Designing a minibinder for a Myb/SANT-like domain protein

The target is the Myb/SANT-like DNA-binding domain-containing protein from Merluccius polli.

Target sequence: MATGKRRAMYFNNVELETLMHTYGEYLHVFRKKSNTAAAAKERETAWENIASRVNACSPAGEKRTWQQLKMKYKNIVQTANRKKADSRKTGGGPAPPPLTEAEEP

Starting binder: SEEEEEEESESEFIDRILEALEKIENVLKKEPSLSEIEELARQLVEEYGGLMAVVAEAIEEGEFPEDVKEAFVKAFLRYAAEKAAQ

Computed backbone of the complex, before any changes:
Amino acid sequence: MATGKRRAMYFNNVELETLMHTYGEYLHVFRKKSNTAAAAKERETAWENIASRVNACSPAGEKRTWQQLKMKYKNIVQTANRKKADSRKTGGGPAPPPLTEAEEP
Amino acid sequence: SEEEEEEESESEFIDRILEALEKIENVLKKEPSLSEIEELARQLVEEYGGLMAVVAEAIEEGEFPEDVKEAFVKAFLRYAAEKAAQ
């Protein structure tokens, strides 16, 4: 459910840099392809830590949920990969990237 | 801040990711040795800093050899550890 934030989906540079850097510190966690409960908990803990770090950088006290941060990260990666693939082909595919790509562990 | 300024910031951020990915692909076309791939990863992490976490993830999702994927993760983790020690 939307929390009443009209344009809160746009992130500033400090938030983006903090998100990407902190995600990278947990990259070894996210690269695992395990589906165990322990691995799922480890990934959840990592995202909670990422959210804590990003929110600590937010001067307005506006909080991003870990789900919002995960979605933003995924969208940035997918957009970059789509734009790269499009530039290799004909400079513009007929359709946007499908959201049904394989799930990340 | 204004929505247009934040949207431009995200576009510039994505453009830098694409720039790094293009450099990686151009080098890979030359069929480099593992040592050359590791040096490229080190150079790009020095140039792009924390943004290379996103580049490493984009490499993971793409059609890159496992050696390349491992080299970029390793280079980024090393960089992060070095920055934490400063």
């Amino acid at each position: 459910m939307a929390t009443g934030k009209r344009r809160a989906m746009y992130f500033n540079n400090v938030e983006l840099e903090t998100l990407m850097h902190t995600y990278g510190e947990y990259l070894h966690v996210f690269r695992k392809k395990s589906n165990t409960a322990a691995a799922a908990k480890e990934r959840e803990t990592a995202w909670e830590n990422i959210a804590s770090r990003v929110n600590a950088c937010s001067p307005a006290g506006e909080k991003r949920t870990w789900q919002q941060l995960k979605m933003k990260y995924k969208n940035i990666v997918q957009t970059a990969n789509r734009k790269k693939a499009d530039s290799r082909k004909t400079g513009g595919g007929p359709a946007p990237p499908p959201l049904t790509e394989a799930e990340e562990p | 801040s204004e929505e247009e300024e934040e949207e431009e910031s995200e576009s510039e951020f994505i453009d830098r990711i694409l720039e790094a990915l293009e450099k990686i692909e151009n080098v890979l076309k030359k069929e480099p040795s593992l040592s050359e791939i590791e040096e490229l990863a080190r150079q790009l992490v020095e140039e792009y800093g924390g943004l290379m976490a996103v580049v490493a993830e984009a490499i993971e999702e793409g059609e890159f050899p496992e050696d390349v994927k491992e080299a970029f993760v390793k280079a980024f983790l090393r960089y992060a550890a070095e920055k934490a020690a400063q």

Every structure and every shift in binding described here is a computer prediction, not a measurement.

1. E to L at position 6, S to A at 9 and E to V at 61: good idea or bad idea for binding? Neither, really; predicted binding holds steady. The binder's L6 keeps the contact with target Y10 and adds N12, but positions 9 and 61 only graze the target, before and after. The starting design stays.

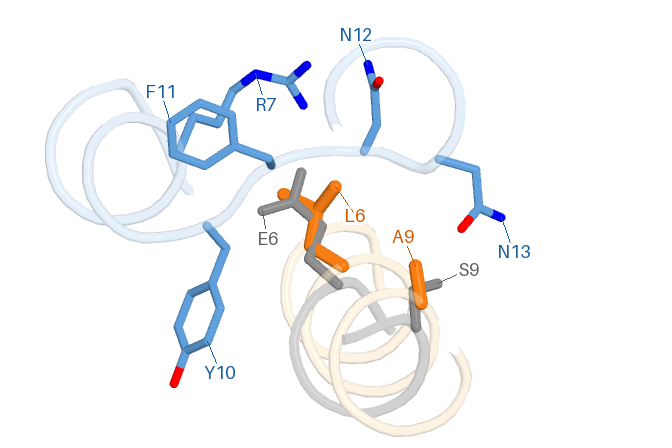
E to L at 6 and S to A at 9 near target Y10, F11, N12 and N13, with old side chains gray, new ones orange and target residues blue. Only one of the repeated predictions is pictured each time, with dashes for its possible hydrogen bonds; the text follows the consensus of the predictions, so the two can differ.

2. Is E to Q at position 57, with L to Q at 77, an upgrade or a downgrade? A sideways move, the model says. The binder's Q57 still rests against target Y73 and V77 but loses the hydrogen bond to Y23, while its F76 picks up target L27. Loss and gain may cancel, and neither change is kept.

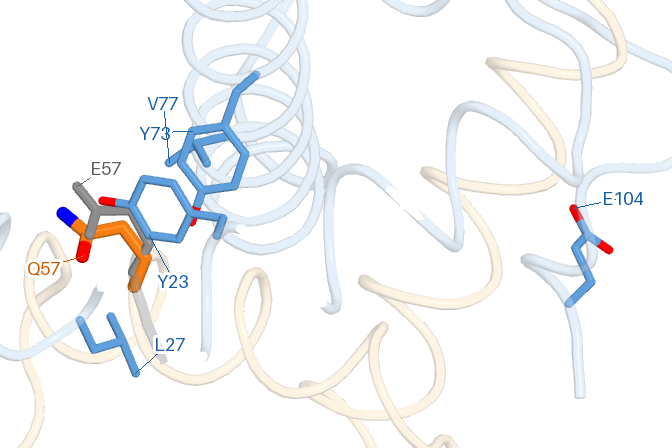
E to Q at 57, with target Y23, Y73 and V77.

3. What's the verdict on G to V at position 50 and A to V at 53? Favorable: stronger predicted binding. Glycine barely reached target M20 and H21, whereas valine packs against both. The binder's V53 keeps its backbone hydrogen bond to target Y73 and now also meets M20, Y23 and L27. The added bulk probably fills space along this largely nonpolar patch. Both changes carry forward.

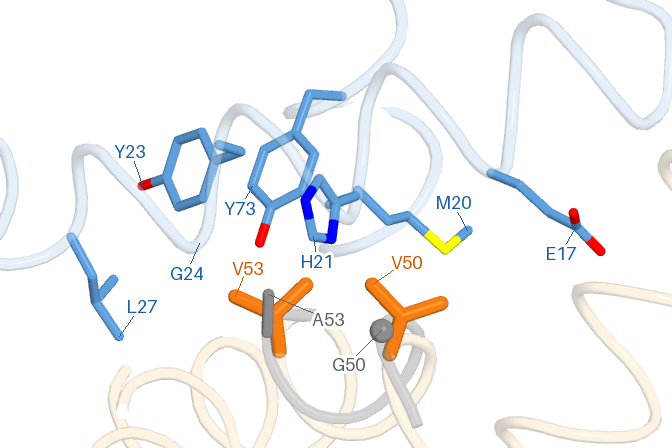
G to V at 50 and A to V at 53, with target M20, H21, Y23 and L27.

4. If the binder carried V to A at position 54 and E to D at 57, would binding get stronger? Yes, much stronger in the prediction. Alanine keeps target M20 and Y73 but gives up V77. Aspartate, like glutamate before it, hydrogen-bonds to target Y23 and Y73. Shorter side chains may let the helices settle together, since binder D15 gains a salt bridge to target K83 and binder I17 regains target A80. This becomes the best design so far.

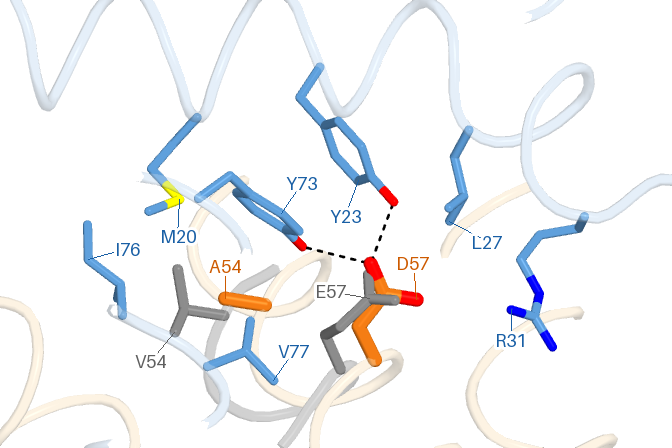
V to A at 54 and E to D at 57, with target M20, Y23, Y73 and V77.

5. Would a variant with E to G at position 3 and F to L at 64 beat the best design so far? Probably not; it is predicted to fall short. Both loop residues hardly touched the target, yet binder V53 and F76 lose contact with target G24. The effect may be indirect, and the changes are dropped.

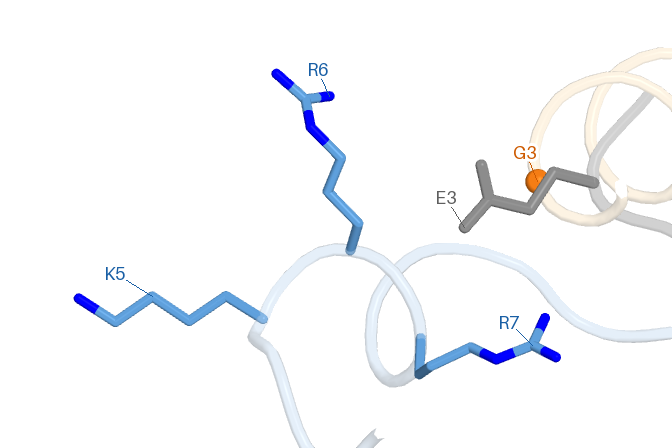
E to G at 3, near target K5, R6 and R7.

6. Is binding diminished by I to E at position 14 and D to E at 57? Yes, sharply, in the model. The binder's E14 forms a salt bridge with target K83 but loses A80, and puts a charge beside I76. Its E57 reaches target K74 but loses the hydrogen bond to Y73. Two new salt bridges apparently cannot make up for a poorer fit.

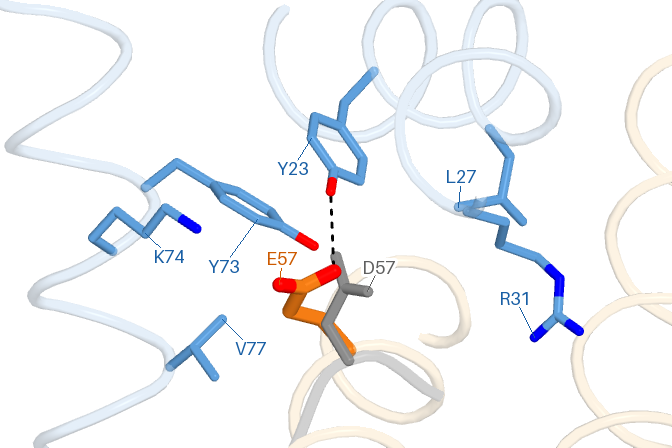
D to E at 57, with target Y23, Y73, K74 and V77.

7. E to M at position 10 and F to H at 13: good idea or bad? Bad; predicted binding plunges, and the model cannot place the binder reliably. Binder E10 had a salt bridge to target K72 and a hydrogen bond to the F11 backbone, neither of which methionine's side chain can replace. Binder F13 had covered target L16, E17 and M20. Either change could be responsible.

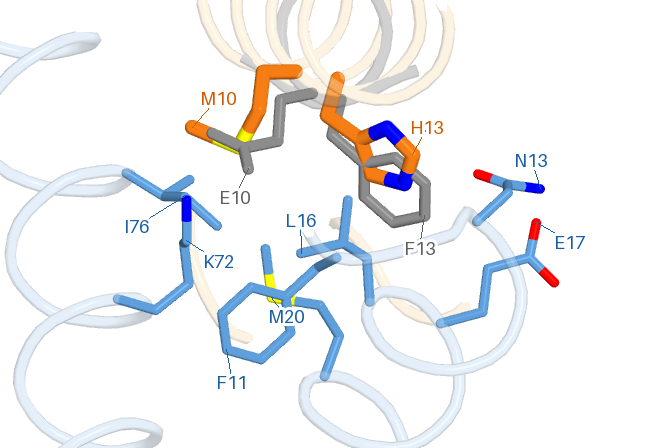
E to M at 10 and F to H at 13, with target F11, L16, M20 and K72.

8. Do I to L at position 14 and I to F at 17 make an upgrade or a downgrade? A large predicted downgrade. The binder's F17 spreads from target A80 onto I76 and V77, but its L14 only skims a surface that isoleucine packed against, and its D15 loses the bridge to target K83. Shape seems to matter here as well as hydrophobicity.

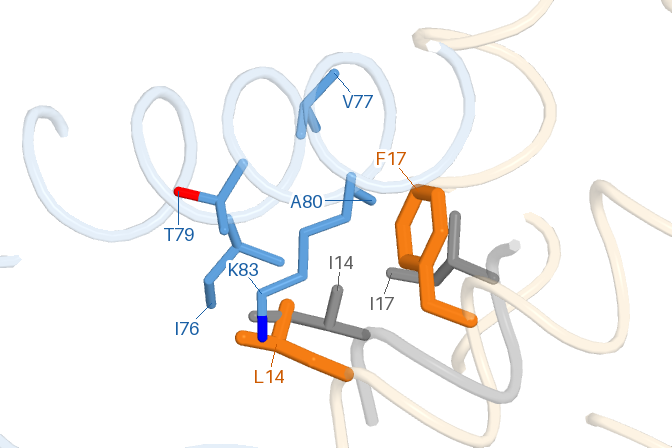
I to L at 14 and I to F at 17, with target I76, V77, T79 and A80.

9. What's the verdict on F to V at position 13, D to L at 15 and V to I at 53? Unfavorable: weaker computed binding. The binder's V13 scarcely reaches target L16 and M20, and its L15 cannot pair with target K83. Its I53 loses target M20 and the backbone hydrogen bond to Y73. Each loss could contribute.

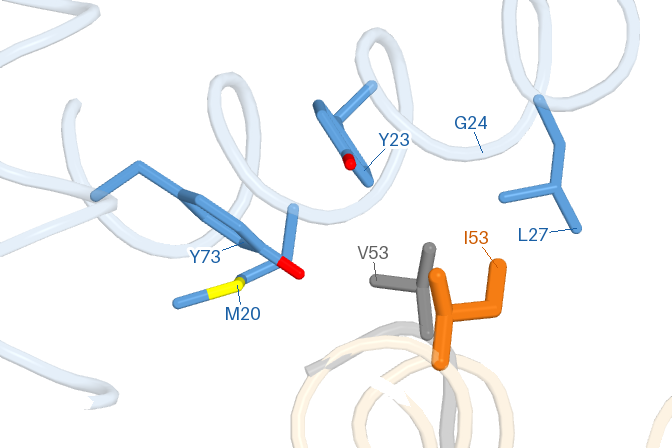
V to I at 53, with target M20, Y23, L27 and Y73.

10. With E to L at position 2 and E to Y at 10, would binding get stronger? No, it is expected to weaken. Position 2 has no lasting target contact either way. The new tyrosine leans on target K72 and I76 but gives up the salt bridge and the hydrogen bond to the F11 backbone. As in round 7, this suggests that position 10 suits an acid.

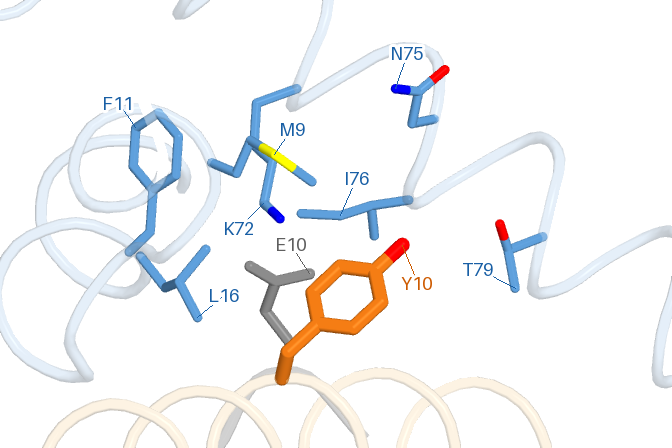
E to Y at 10, with target F11, L16, K72 and I76.

11. Would E to R at position 2, E to A at 3 and V to A at 50 beat the best design so far? Probably not; the prediction is weaker. The binder's R2 bridges to target E62 but sits near target R6, which may repel it. Its A3 barely meets the target, and its A50 still packs on target H21 and adds M20, so the contacts reveal no clear cause.

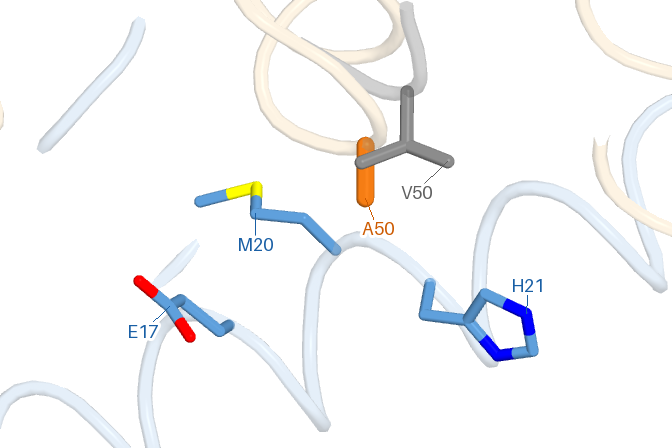
V to A at 50, with target E17, M20 and H21.

12. Is binding diminished by I to E at position 14, V to G at 50 and D to L at 57? Yes, severely in the prediction, with no trustworthy pose. Leucine cannot make aspartate's hydrogen bonds to target Y23 and Y73, glycine has no side chain to offer target H21, and glutamate replaces a well-packed isoleucine. The blame cannot be divided.

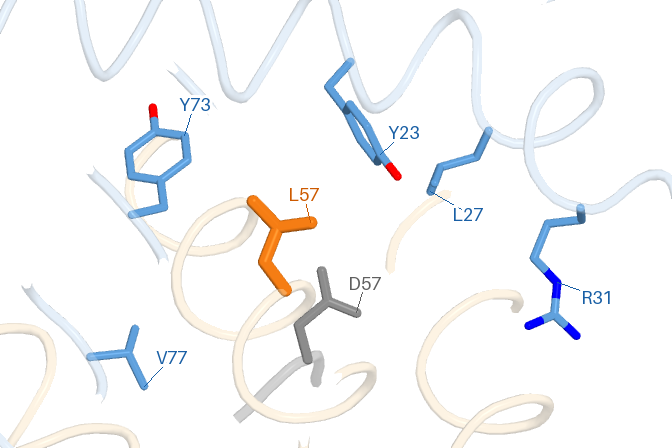
D to L at 57, with target Y23, Y73 and V77.

13. A to L at position 54, E to W at 61 and F to Y at 76: good idea or bad? Bad; modelled binding falls steeply and the binder shifts position. None of the new residues holds a target contact, whereas binder A54 had met target M20 and Y73, and binder F76 had met target G24 and L27. Extra bulk at this close-fitting face may force the move.

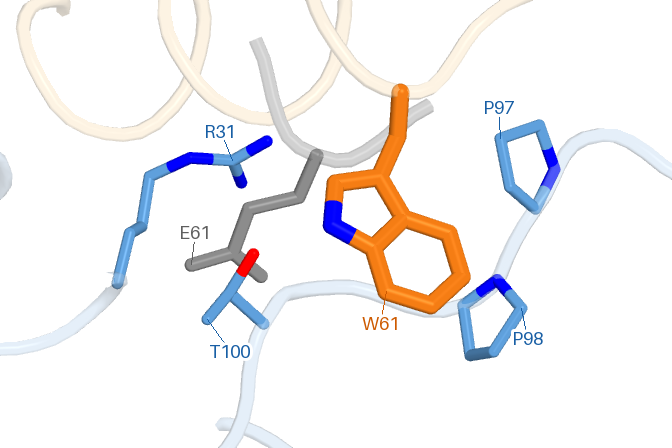
E to W at 61, with the old binder laid onto the new pose and target R31, P97, P98 and T100 drawn.

14. Are S to P at position 9, F to R at 13 and A to R at 80 an upgrade or a downgrade? A predicted upgrade. Proline packs against target Y10, N12 and N13, where serine made only glancing contact. The binder's R13 keeps target L16, hydrogen-bonds to N13 and forms a salt bridge with E17, so an aromatic ring is not essential there. Its R80 reaches target G24 and E25, which alanine did not, and hydrogen-bonds to the G24 backbone. Long, positive side chains plausibly suit these acidic edges. All three changes carry forward.

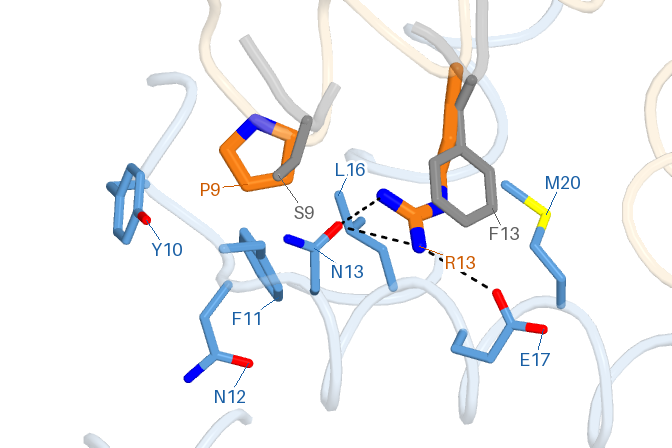
S to P at 9 and F to R at 13, with target Y10, N12, N13, L16 and E17.

15. What's the verdict on G to R at position 62 and Y to W at 79? Strongly unfavorable for predicted binding. The binder's R62 gains a hydrogen bond to target N81, and position 79 stays clear of the target, so the contacts do not explain the fall. Perhaps the loop needs glycine's flexibility.

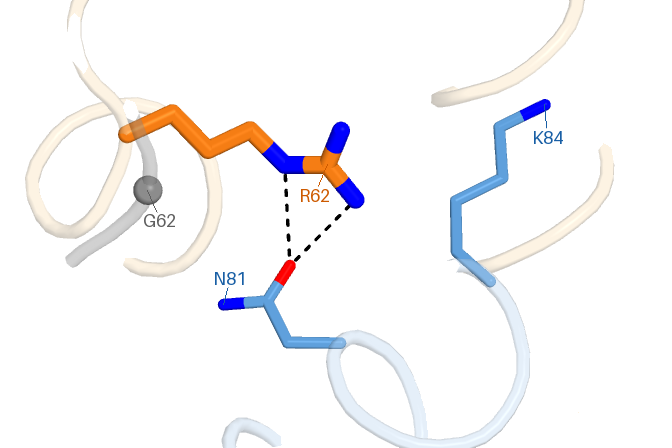
G to R at 62, with target N81 and K84.

16. If the binder carried G to R at position 62 and F to Y at 76, would binding get stronger? No; it is predicted to be far weaker, and the pose is uncertain. Tyrosine adds a hydroxyl where phenylalanine lay against target G24 and L27, possibly crowding that spot, though the loop change is equally suspect.

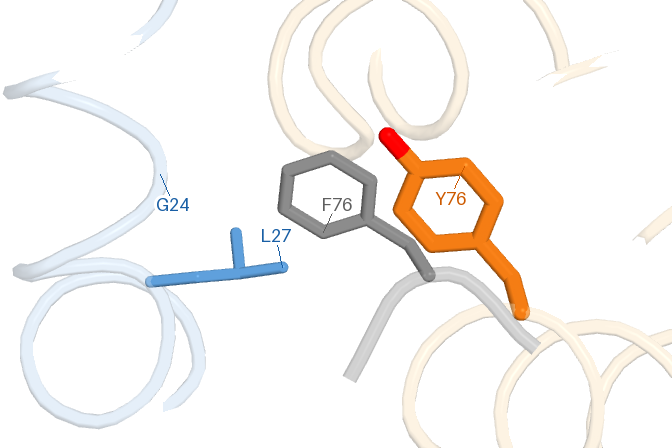
F to Y at 76, with the variant laid onto the earlier design's pose beside target G24 and L27.

17. Would E to S at position 7, G to R at 62 and F to Y at 76 beat the best design so far? Probably not; the model puts the variant far behind, again without a dependable pose. Binder E7 had no stable target contact, and replacing it does not rescue the other two changes.

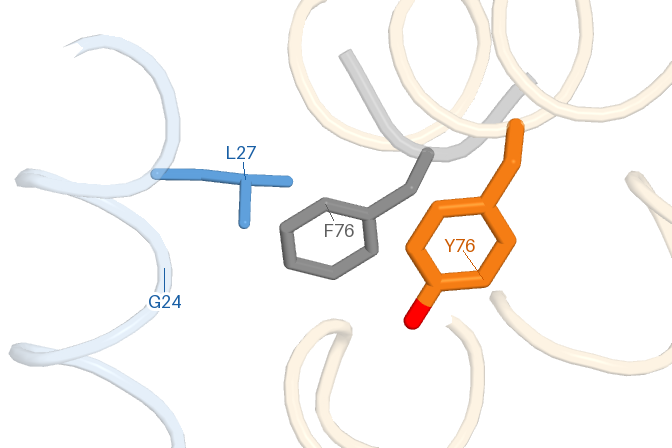
F to Y at 76 in this variant, laid onto the earlier design's pose near target G24 and L27.

18. Is binding diminished by V to I at position 55, G to R at 62 and F to Y at 76? Yes, greatly, as computed. Position 55 stays off the target. The binder's R62 reaches target N81 and K84, but its Y76 loses target G24 and L27, and its P9 loses target Y10 and N12. Every variant with binder R62 or Y76 fares badly, though neither is tested alone.

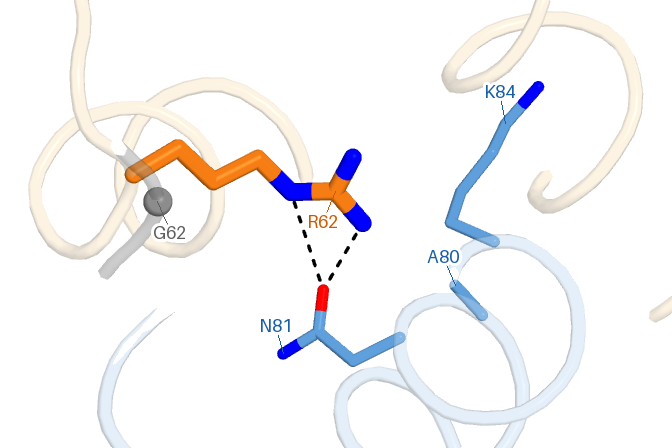
G to R at 62, with target A80, N81 and K84.

The best design overall comes from round 14 and includes the changes from rounds 3 and 4. It has a confidently modelled interface and is predicted to bind far better than the start.

Final binder: SEEEEEEEPESERIDRILEALEKIENVLKKEPSLSEIEELARQLVEEYGVLMVAVADAIEEGEFPEDVKEAFVKAFLRYRAEKAAQ

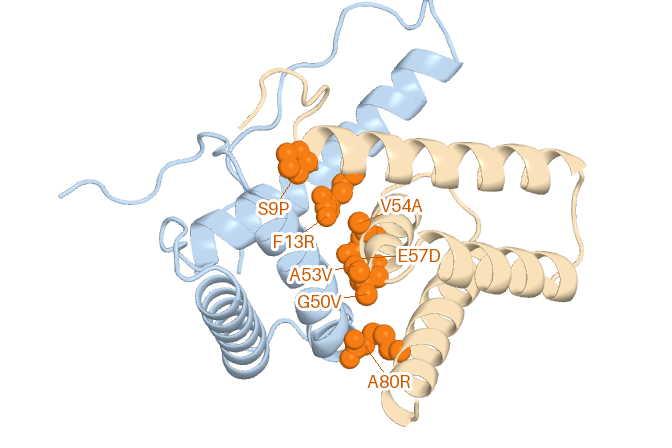
The whole final complex, with the target pale blue, the binder pale orange and side chains that differ from the start as orange spheres.

So what does this target want? The predictions favor compact side chains facing target M20, H21, Y23, L27 and Y73: valines at binder positions 50 and 53, alanine at 54, and aspartate at 57 to hydrogen-bond with both tyrosines. They favor isoleucines at binder positions 14 and 17 against the target helix bearing I76 and A80, and phenylalanine at 76 over target G24 and L27.

Around that core, they favor complementary charges. Binder E10 pairs with target K72, D15 with K83, E25 with K84 and R88, and both E60 and E70 with R31. Arginines at binder positions 13 and 80 face target E17 and E25, and proline at 9 fits against the target loop at Y10 and N12.

The predictions discourage removing the acid at binder position 10, putting a charge at 14, adding much bulk at 54, and using arginine at 62 or tyrosine at 76. Because the changes always come in groups, each preference remains an inference.